The target is a head decoration protein from Paraburkholderia.

Target sequence: MANPKVPPPELPPSDVSPPVQPAMANPQVTPLVEIWHDGGFLVSEANGHQSRDTIQLTGGVKVLAGTVLGLLTSGASAGSWAPLNPAAADGSELAGGVLCGARDVTFADRAAVAVTRSAEVNTSELVWPSTATPAQIATAIAQLQMHGILAR

Starting nanobody sequence: QVQLVESGGGVVQPGRSLRLSCAASGSISSIVQMGWYRQAPGKQRELVASIIIRIGYTNYADSVKGRFTISRDNSKNTMYLQMNSLKPEDTAVYYCYAVNLKPYDEGYKGLERYWGQGTQVTVSS

Here is the predicted structure of the unmutated complex.
Amino acid sequence: MANPKVPPPELPPSDVSPPVQPAMANPQVTPLVEIWHDGGFLVSEANGHQSRDTIQLTGGVKVLAGTVLGLLTSGASAGSWAPLNPAAADGSELAGGVLCGARDVTFADRAAVAVTRSAEVNTSELVWPSTATPAQIATAIAQLQMHGILAR
Amino acid sequence: QVQLVESGGGVVQPGRSLRLSCAASGSISSIVQMGWYRQAPGKQRELVASIIIRIGYTNYADSVKGRFTISRDNSKNTMYLQMNSLKPEDTAVYYCYAVNLKPYDEGYKGLERYWGQGTQVTVSS
């Protein structure tokens, strides 16, 4: 397993990482290139995308697909979702969802789609802030599981 | 780099028990999750059990709940799978895995999955 065949940003096709059967390929959407990989972290989800919510995404940066998110509960952006910030106390320190497709919120908050429940995700496909420690990541994975997002 | 070495597989009769071990070595201080997958001939690899390091939360496939227990000995960097009440459908190659931090990259951290070589478990009468 020296070179895990993480499928190139899409998928599973190859070889030294254990392949996942490609029965349920990611949707491809040509005009939104960054979202053609959306949902790549998903292993399974409730039928009809019932695991997903439309959310308001904030955070002032480009947020990559697979980014672990927390729901803001205080401040001017309460009710919006932001990238996980384990050092915060505004709700973004609590992992509650995973961003399906990349969104650039540098200059404006935007609607986005996130997995927030009833799903299985590939732990190794999740994206974390550069400051997150292994202990903070472990805590966040447990928090996702408490929301019904099983990381495996 | 993480190296994982499984042991404890073998041939047993239905209803018996086995304990699998997975010894981790290398750059292991950043592991966040470990667990076991299995693959029977002609089938997809499936999760058996996982454990979140430091937190201790465990997850099990429905087919093994109540029969299998995952645990870890931090002092030996070894993870175990206790498999009780084994059934013929448990026959598979069992793979240990670990999820570890990737080296830091600009603006983000990622994770990387490592696999052991696998150990055969055969349950037959």

Every structure and binding outcome described here comes from computation, not from measurement.

The first variant combines S30->I in CDR1 with I55->T and Y57->M in CDR2 (numbering is sequential along each chain). In the starting binder, I55 rests on A138 and T139 of a target helix, while S30 and Y57 only graze target P134 and Q145, respectively. The variant is predicted to bind far worse, so the starting design remains the parent sequence. In a shifted pose, M57 meets target A142 and Q145, I30 stays peripheral, and T55 keeps A138 but loses T139. Reduced hydrophobic cover at 55 may contribute, although the substitutions cannot be separated.

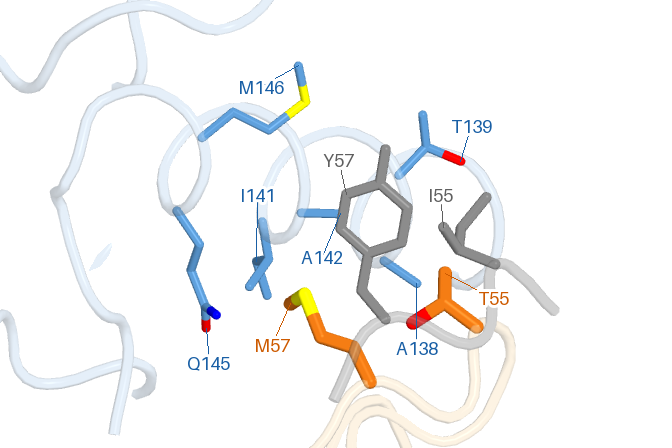
I55->T and Y57->M beside target A138, T139, A142 and Q145, with old side chains in gray, new ones in orange and target residues in blue. These views use one predicted model apiece and draw its polar contacts as dashes; the description keeps to bonds found in a majority of the models.

V32->A in CDR1 and I53->V in CDR2 each shorten a hydrophobic side chain. Binder V32 sits against target P134 and I137, and I53 brushes A138. The pair is predicted to be strongly deleterious and is dropped. No reliable pose emerges. Because V32 makes the closer contacts, the loss of its branched side chain is the likelier cause.

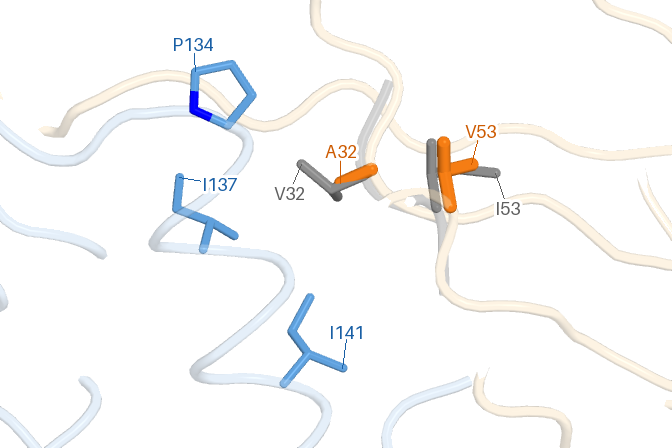
V32->A and I53->V, overlaid on the parent pose near target P134, I137 and I141.

In CDR3, K109->R is paired with L111->I. Binder K109 lies against target S130, shares a main-chain hydrogen bond with W128 and also bonds to the backbone of S130 and A132. Binder L111 contacts target T123, S124 and W128. This variant underperforms badly in silico and is set aside. It cannot be placed on the target with confidence, which suggests that even conservative changes can disturb this stretch of the loop.

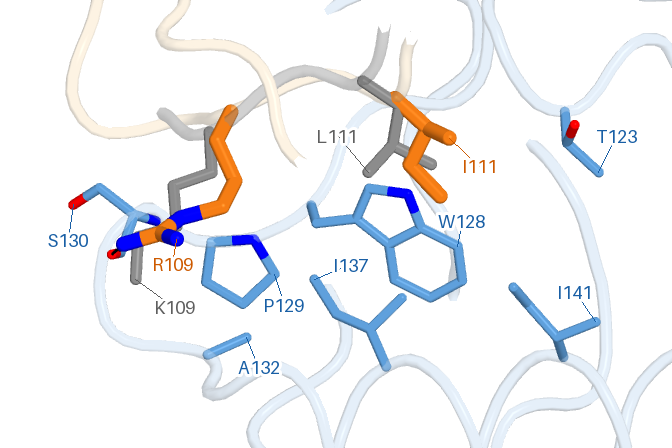
K109->R and L111->I with target T123, W128, S130 and A132.

I52->L, R54->N and Y57->L all fall in CDR2, facing the target helix. Binder I52 covers target A138, I141 and A142, R54 leans on A135, and Y57 just reaches Q145. The result is a better predicted binder and becomes the parent sequence. The pose shifts: L52 and N54 keep their predecessors' partners, L57 settles on target A142, and binder V32 gains A138 as I55 loses T139. Compact side chains plausibly fit this alanine-rich surface more closely, but no single substitution can take the credit.

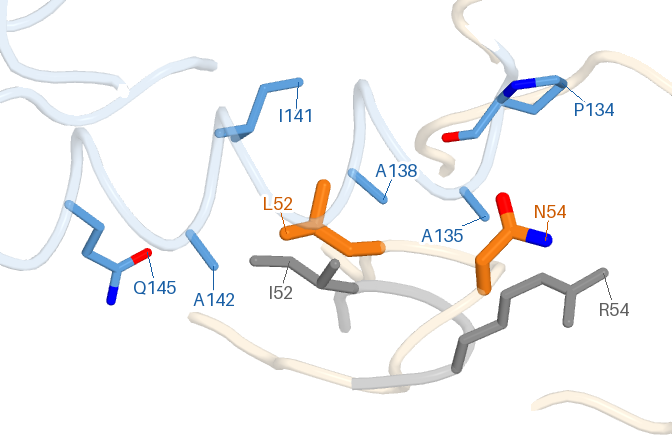
I52->L and R54->N along target A135, A138, I141 and A142.

G107->H and L111->F both add a ring to CDR3. In the parent sequence, G107 pairs its backbone with that of target S130, and L111 lies against target T123, S124 and W128. The combination is predicted to be roughly neutral and is not kept. The modelled pose is different, however, with F111 against target L94, Q143, M146 and H147, and H107 just touching R117. The tie therefore says little about whether the original site accepts these rings.

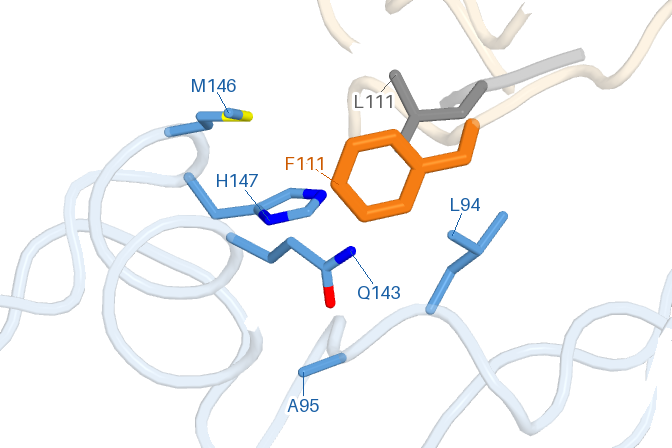
L111->F near target L94, Q143, M146 and H147, with the parent binder overlaid on the new pose.

V99->D puts an acidic group in place of a CDR3 valine that contacts target T123. The substitution is predicted to stabilize the complex and joins the parent sequence. D99 only skims target T123 and S124. As the pose shifts, binder Q33 loses its hydrogen bonds to target T123 and the A151 backbone, and binder L111 eases away from T123. The gain belongs to this substitution alone, but the contacts do not explain it.

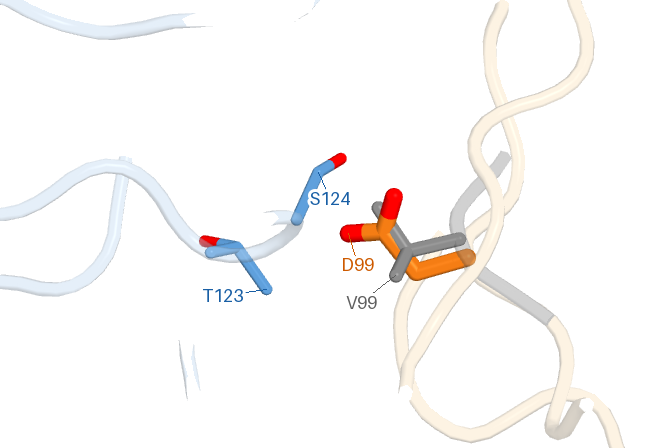
V99->D next to target T123 and S124.

Q33->E in CDR1 comes with Y108->D and K109->L in CDR3. Binder Q33 now lightly touches target T123 and A151. Y108 lies on target L64 and V127 and bonds to the K62 backbone, while K109 holds target W128, S130 and A132. Predicted binding is far worse, and the parent sequence stands. With no dependable pose, the cause is uncertain, but trading the Y108 ring for a short, charged side chain beside a hydrophobic patch is a reasonable suspect.

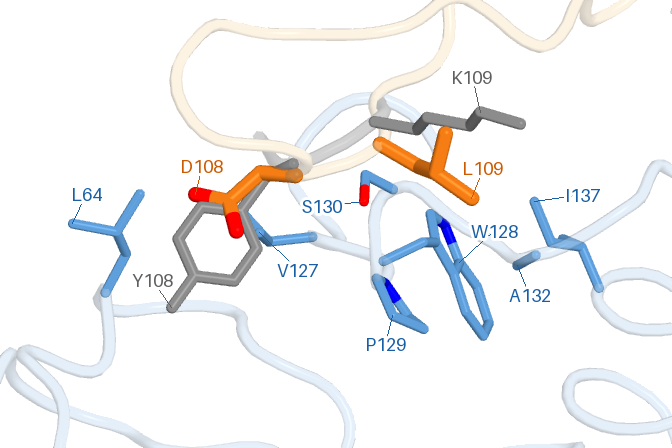
K109->L and Y108->D, overlaid on the parent pose by target L64, V127, W128 and S130.

N54->G in CDR2 is tried with K109->R in CDR3. Binder N54 rests on target A135 and now also hydrogen-bonds to its backbone, and K109 bonds to the backbone of target W128, S130 and A132. The pair is predicted to destabilize the complex severely and is discarded. G54 has no lasting contact, whereas R109 preserves most of the lysine's interactions, apart from the bond to S130. Losing the asparagine probably matters, though arginine has now appeared in two much poorer variants and may share the blame.

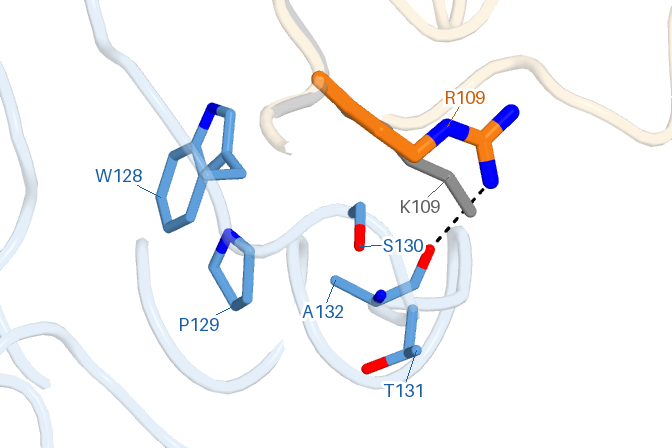
K109->R beside the target loop from W128 to A132.

Another variant joins S29->R in CDR1 to G107->S and L111->S in CDR3. Binder S29 grazes target P134, G107 hydrogen-bonds to S130 through its backbone, and L111 sits loosely among target T123, S124, W128, I137 and I141. It is a far poorer predicted binder and goes no further. No trustworthy pose is available. One possibility is that leucine at 111 shields a partly hydrophobic hollow that a small, polar serine would leave open.

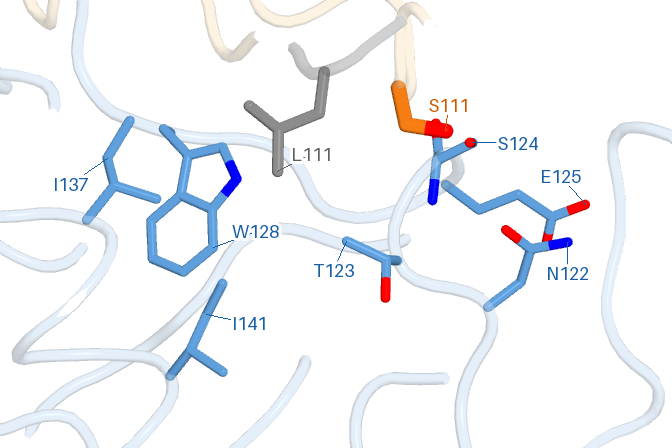
L111->S, overlaid on the parent pose among target T123, S124, W128, I137 and I141.

V32->M in CDR1 and N59->Q in CDR2 each lengthen a side chain. Binder V32 fits against target P134, I137 and A138, and N59 hydrogen-bonds to Q145. Together they are predicted to be highly deleterious, and neither is retained. The binder again has no reliable placement. Both a smaller and a longer residue at 32 have now accompanied large losses, which suggests a close fit for valine, although neither was tested alone.

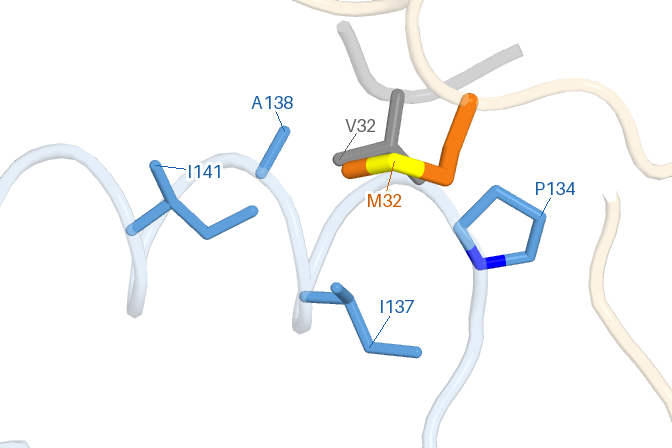
V32->M with target P134, I137, A138 and I141.

S30->N in CDR1 is combined with N54->G. Binder S30 is at the fringe of target P134, while N54 touches A135 and bonds to its backbone. The variant falls far below the parent sequence in silico and is dropped. N30 remains marginal and G54 loses hold of the target, although binder D99 and L111 move onto target T123. Since little changes at 30, the likelier cause is the missing asparagine contact or the extra flexibility of glycine.

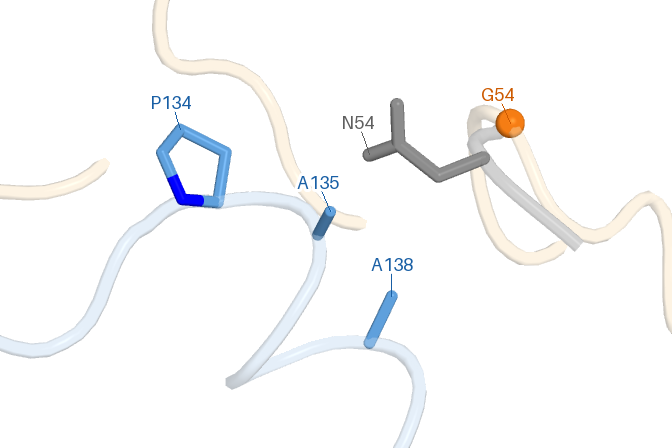
N54->G near target P134, A135 and A138.

K109->L and G110->K move a positive charge one step along CDR3. Binder K109 bonds to the backbone of target W128, S130 and A132, whereas G110 makes only glancing contact with L126 and W128. The pair is predicted to be beneficial and enters the parent sequence. L109 keeps the main-chain bond to target W128 and lies along W128, P129 and S130. K110 contacts target V127 and forms a salt bridge with E125, and binder E106 gains one with target K62.

These gains appear to outweigh the loss of the old lysine's side-chain bonds, of binder G107's bonds to target S130, and of binder L101's contact with I137. K109->L was also in the much poorer variant with Q33->E and Y108->D, so its companions evidently matter.

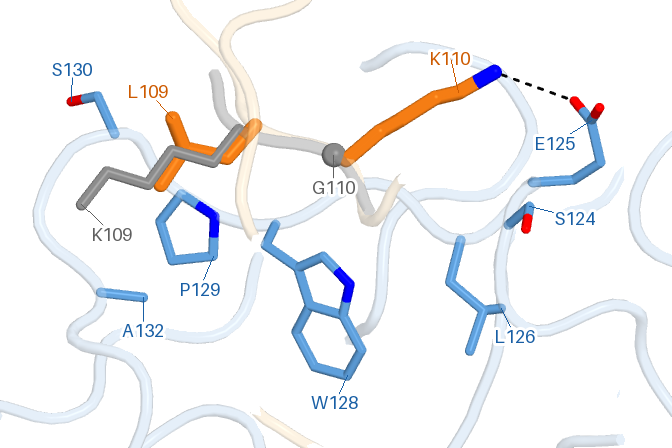
K109->L and G110->K beside target E125, W128, P129 and S130.

S30->K, L52->Y and E106->D change one residue in each CDR. Binder S30 brushes target P134, L52 covers A138, I141 and A142, and E106 touches L64 while pairing with K62. This variant is predicted to bind worse and is not adopted. K30 stays at the edge, Y52 loses target A142, and D106 makes no steady contact. Elsewhere, binder L109 loses its packing against target W128, and new contacts appear at target L64, P134 and I137. Tyrosine may fit the helix less well, and aspartate may be too short to reach the glutamate's partners.

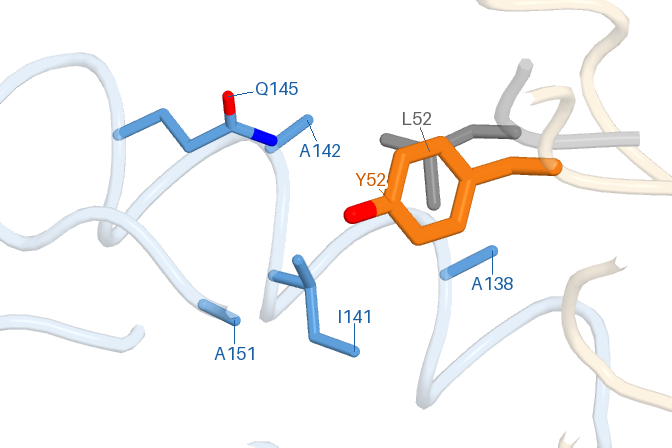
L52->Y facing target A138, I141 and A142.

G107->Y places an aromatic side chain at a CDR3 position that now only skims target S130. Its predicted effect is about neutral, so the parent sequence keeps glycine. Y107 hydrogen-bonds to S130 through its backbone, and the binder gains contacts with target A132 and I137. In exchange, binder Y104 leaves target V127, L109 no longer packs against W128, and E106 loses its salt bridge to K62. The gains and losses seem to cancel.

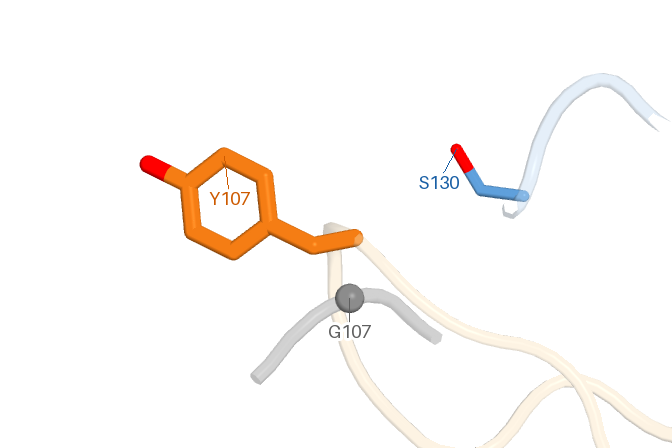
G107->Y next to target S130.

D105->F, L109->Y and R113->H all lie in CDR3. Binder D105 grazes target L64, L109 runs along W128, P129 and S130, and R113 sits loosely by T123, S124 and R152. The set underperforms in silico and is left behind. F105 and H113 remain marginal. Y109 keeps the main-chain bond to target W128 but packs only against S130, and the binder's E106 salt bridge disappears while G107 regains its bonds to S130. The new rings add little packing, though the contacts do not single out a cause.

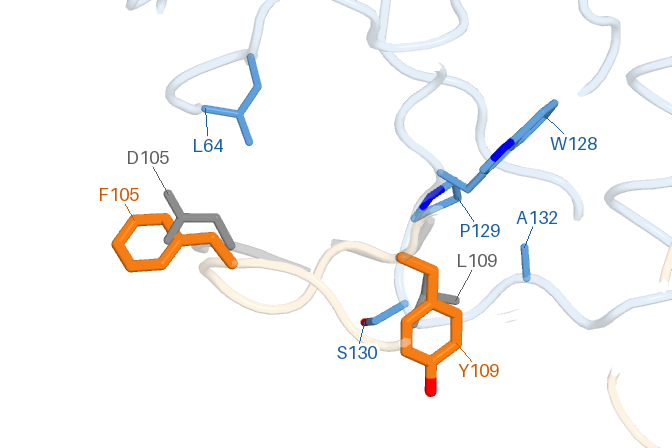
L109->Y and D105->F with target L64, W128, P129 and S130.

D105->Y and R113->L revisit two of those positions without changing 109. Both original residues are charged and peripheral, D105 near target L64 and R113 near target T123, S124 and R152. The pair is predicted to destabilize the complex and is rejected. Y105 reaches target P12, and L113 has no persistent partner. Both variants that replace D105 and R113 lose ground, so these charges may support the loop's shape or its electrostatics in ways that direct contacts do not show.

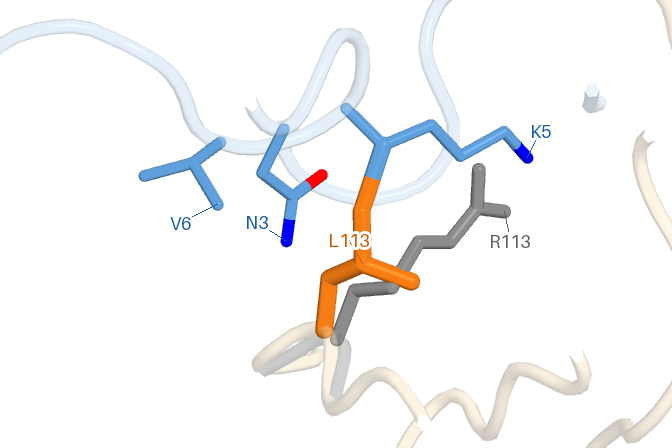
R113->L near target N3, K5 and V6, with the parent binder overlaid on the new pose.

L109->W enlarges the binder leucine that lies along target W128, P129 and S130. Predicted binding is essentially unchanged, and leucine stays. W109 retains the main-chain bond to target W128, rests on S130 and bonds to its backbone. Binder L101 and G107 recover their contacts with target I137 and S130, while binder E106 loses its salt bridge. Position 109 thus appears to tolerate bulk, making size alone an unlikely explanation for the earlier result with tyrosine.

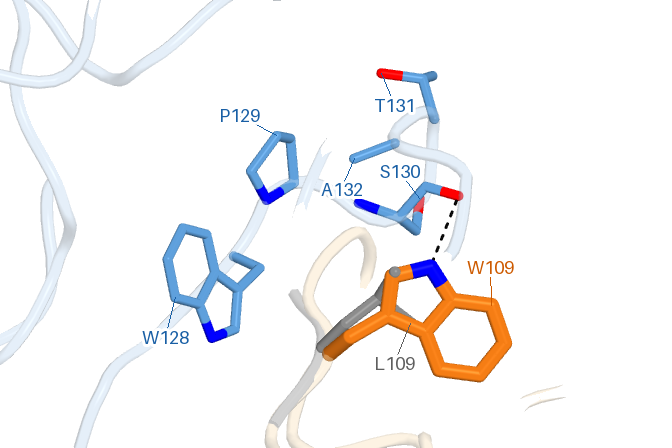
L109->W beside target W128, P129, S130 and A132.

In CDR2, L52->I restores the starting residue and I55->S introduces a small, polar one. Binder L52 covers target A138, I141 and A142, and I55 lightly touches A138, T139 and A142. The variant is a poorer predicted binder and is not carried forward. I52 keeps the same partners, while S55 only brushes A142. Binder N59 loses its hydrogen bond to target Q145, which L57 now contacts, and the E106 salt bridge is lost. As with threonine at 55, thinner hydrophobic cover is a plausible reason, but the altered branching at 52 could also contribute.

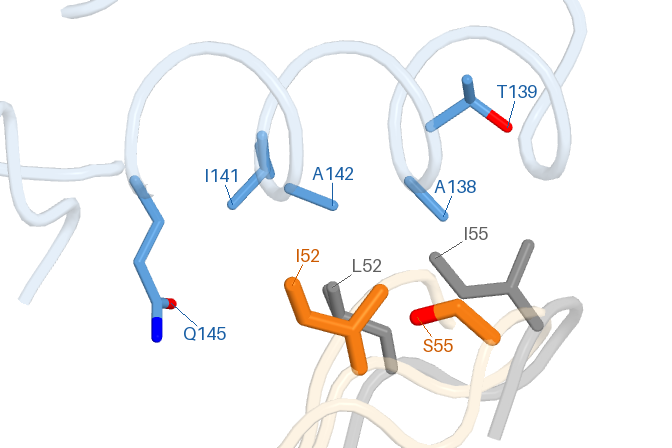
L52->I and I55->S along target A138, T139, I141, A142 and Q145.

The best design overall carries I52->L, R54->N, Y57->L, V99->D, K109->L and G110->K. Its modelled interface is confident, and it is predicted to bind far better than the starting nanobody.

Final sequence: QVQLVESGGGVVQPGRSLRLSCAASGSISSIVQMGWYRQAPGKQRELVASILINIGLTNYADSVKGRFTISRDNSKNTMYLQMNSLKPEDTAVYYCYADNLKPYDEGYLKLERYWGQGTQVTVSS

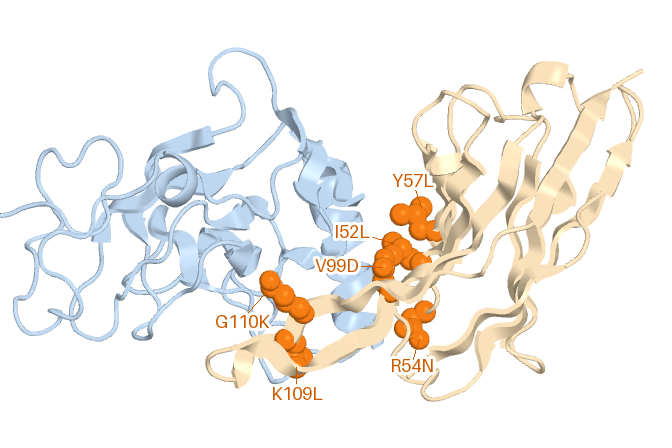
The final complex, with the target in pale blue, the binder in pale orange and the side chains that differ from the start as orange spheres.

On the target's helical face, from P134 to Q145, the predictions favor medium-sized aliphatic side chains: binder V32, L52, L57 and L101, with I55 at the margin. Asparagines at binder positions 54 and 59 add hydrogen bonds at either end, to the target's A135 backbone and to Q145. Framework L47 supplies a further contact with target R152.

On the target's loops, the favored CDR3 has aromatic Y104 and Y108 over target L64 and V127, a main-chain bond from position 109 to target W128, and a lysine at 110 facing target E125. Leucine and tryptophan serve about equally at 109. Aspartate is preferred to valine at 99 for reasons that remain unclear, and the salt bridge from binder E106 to target K62 appears exchangeable for other contacts.

The predictions argue against resizing binder V32, placing glycine at 54 or arginine at 109, putting small polar or acidic residues at 55, 108 or 111, and replacing the charges at 105 and 113 together. Each of these cautions rests on variants with several substitutions, so the blame at any one position remains an inference.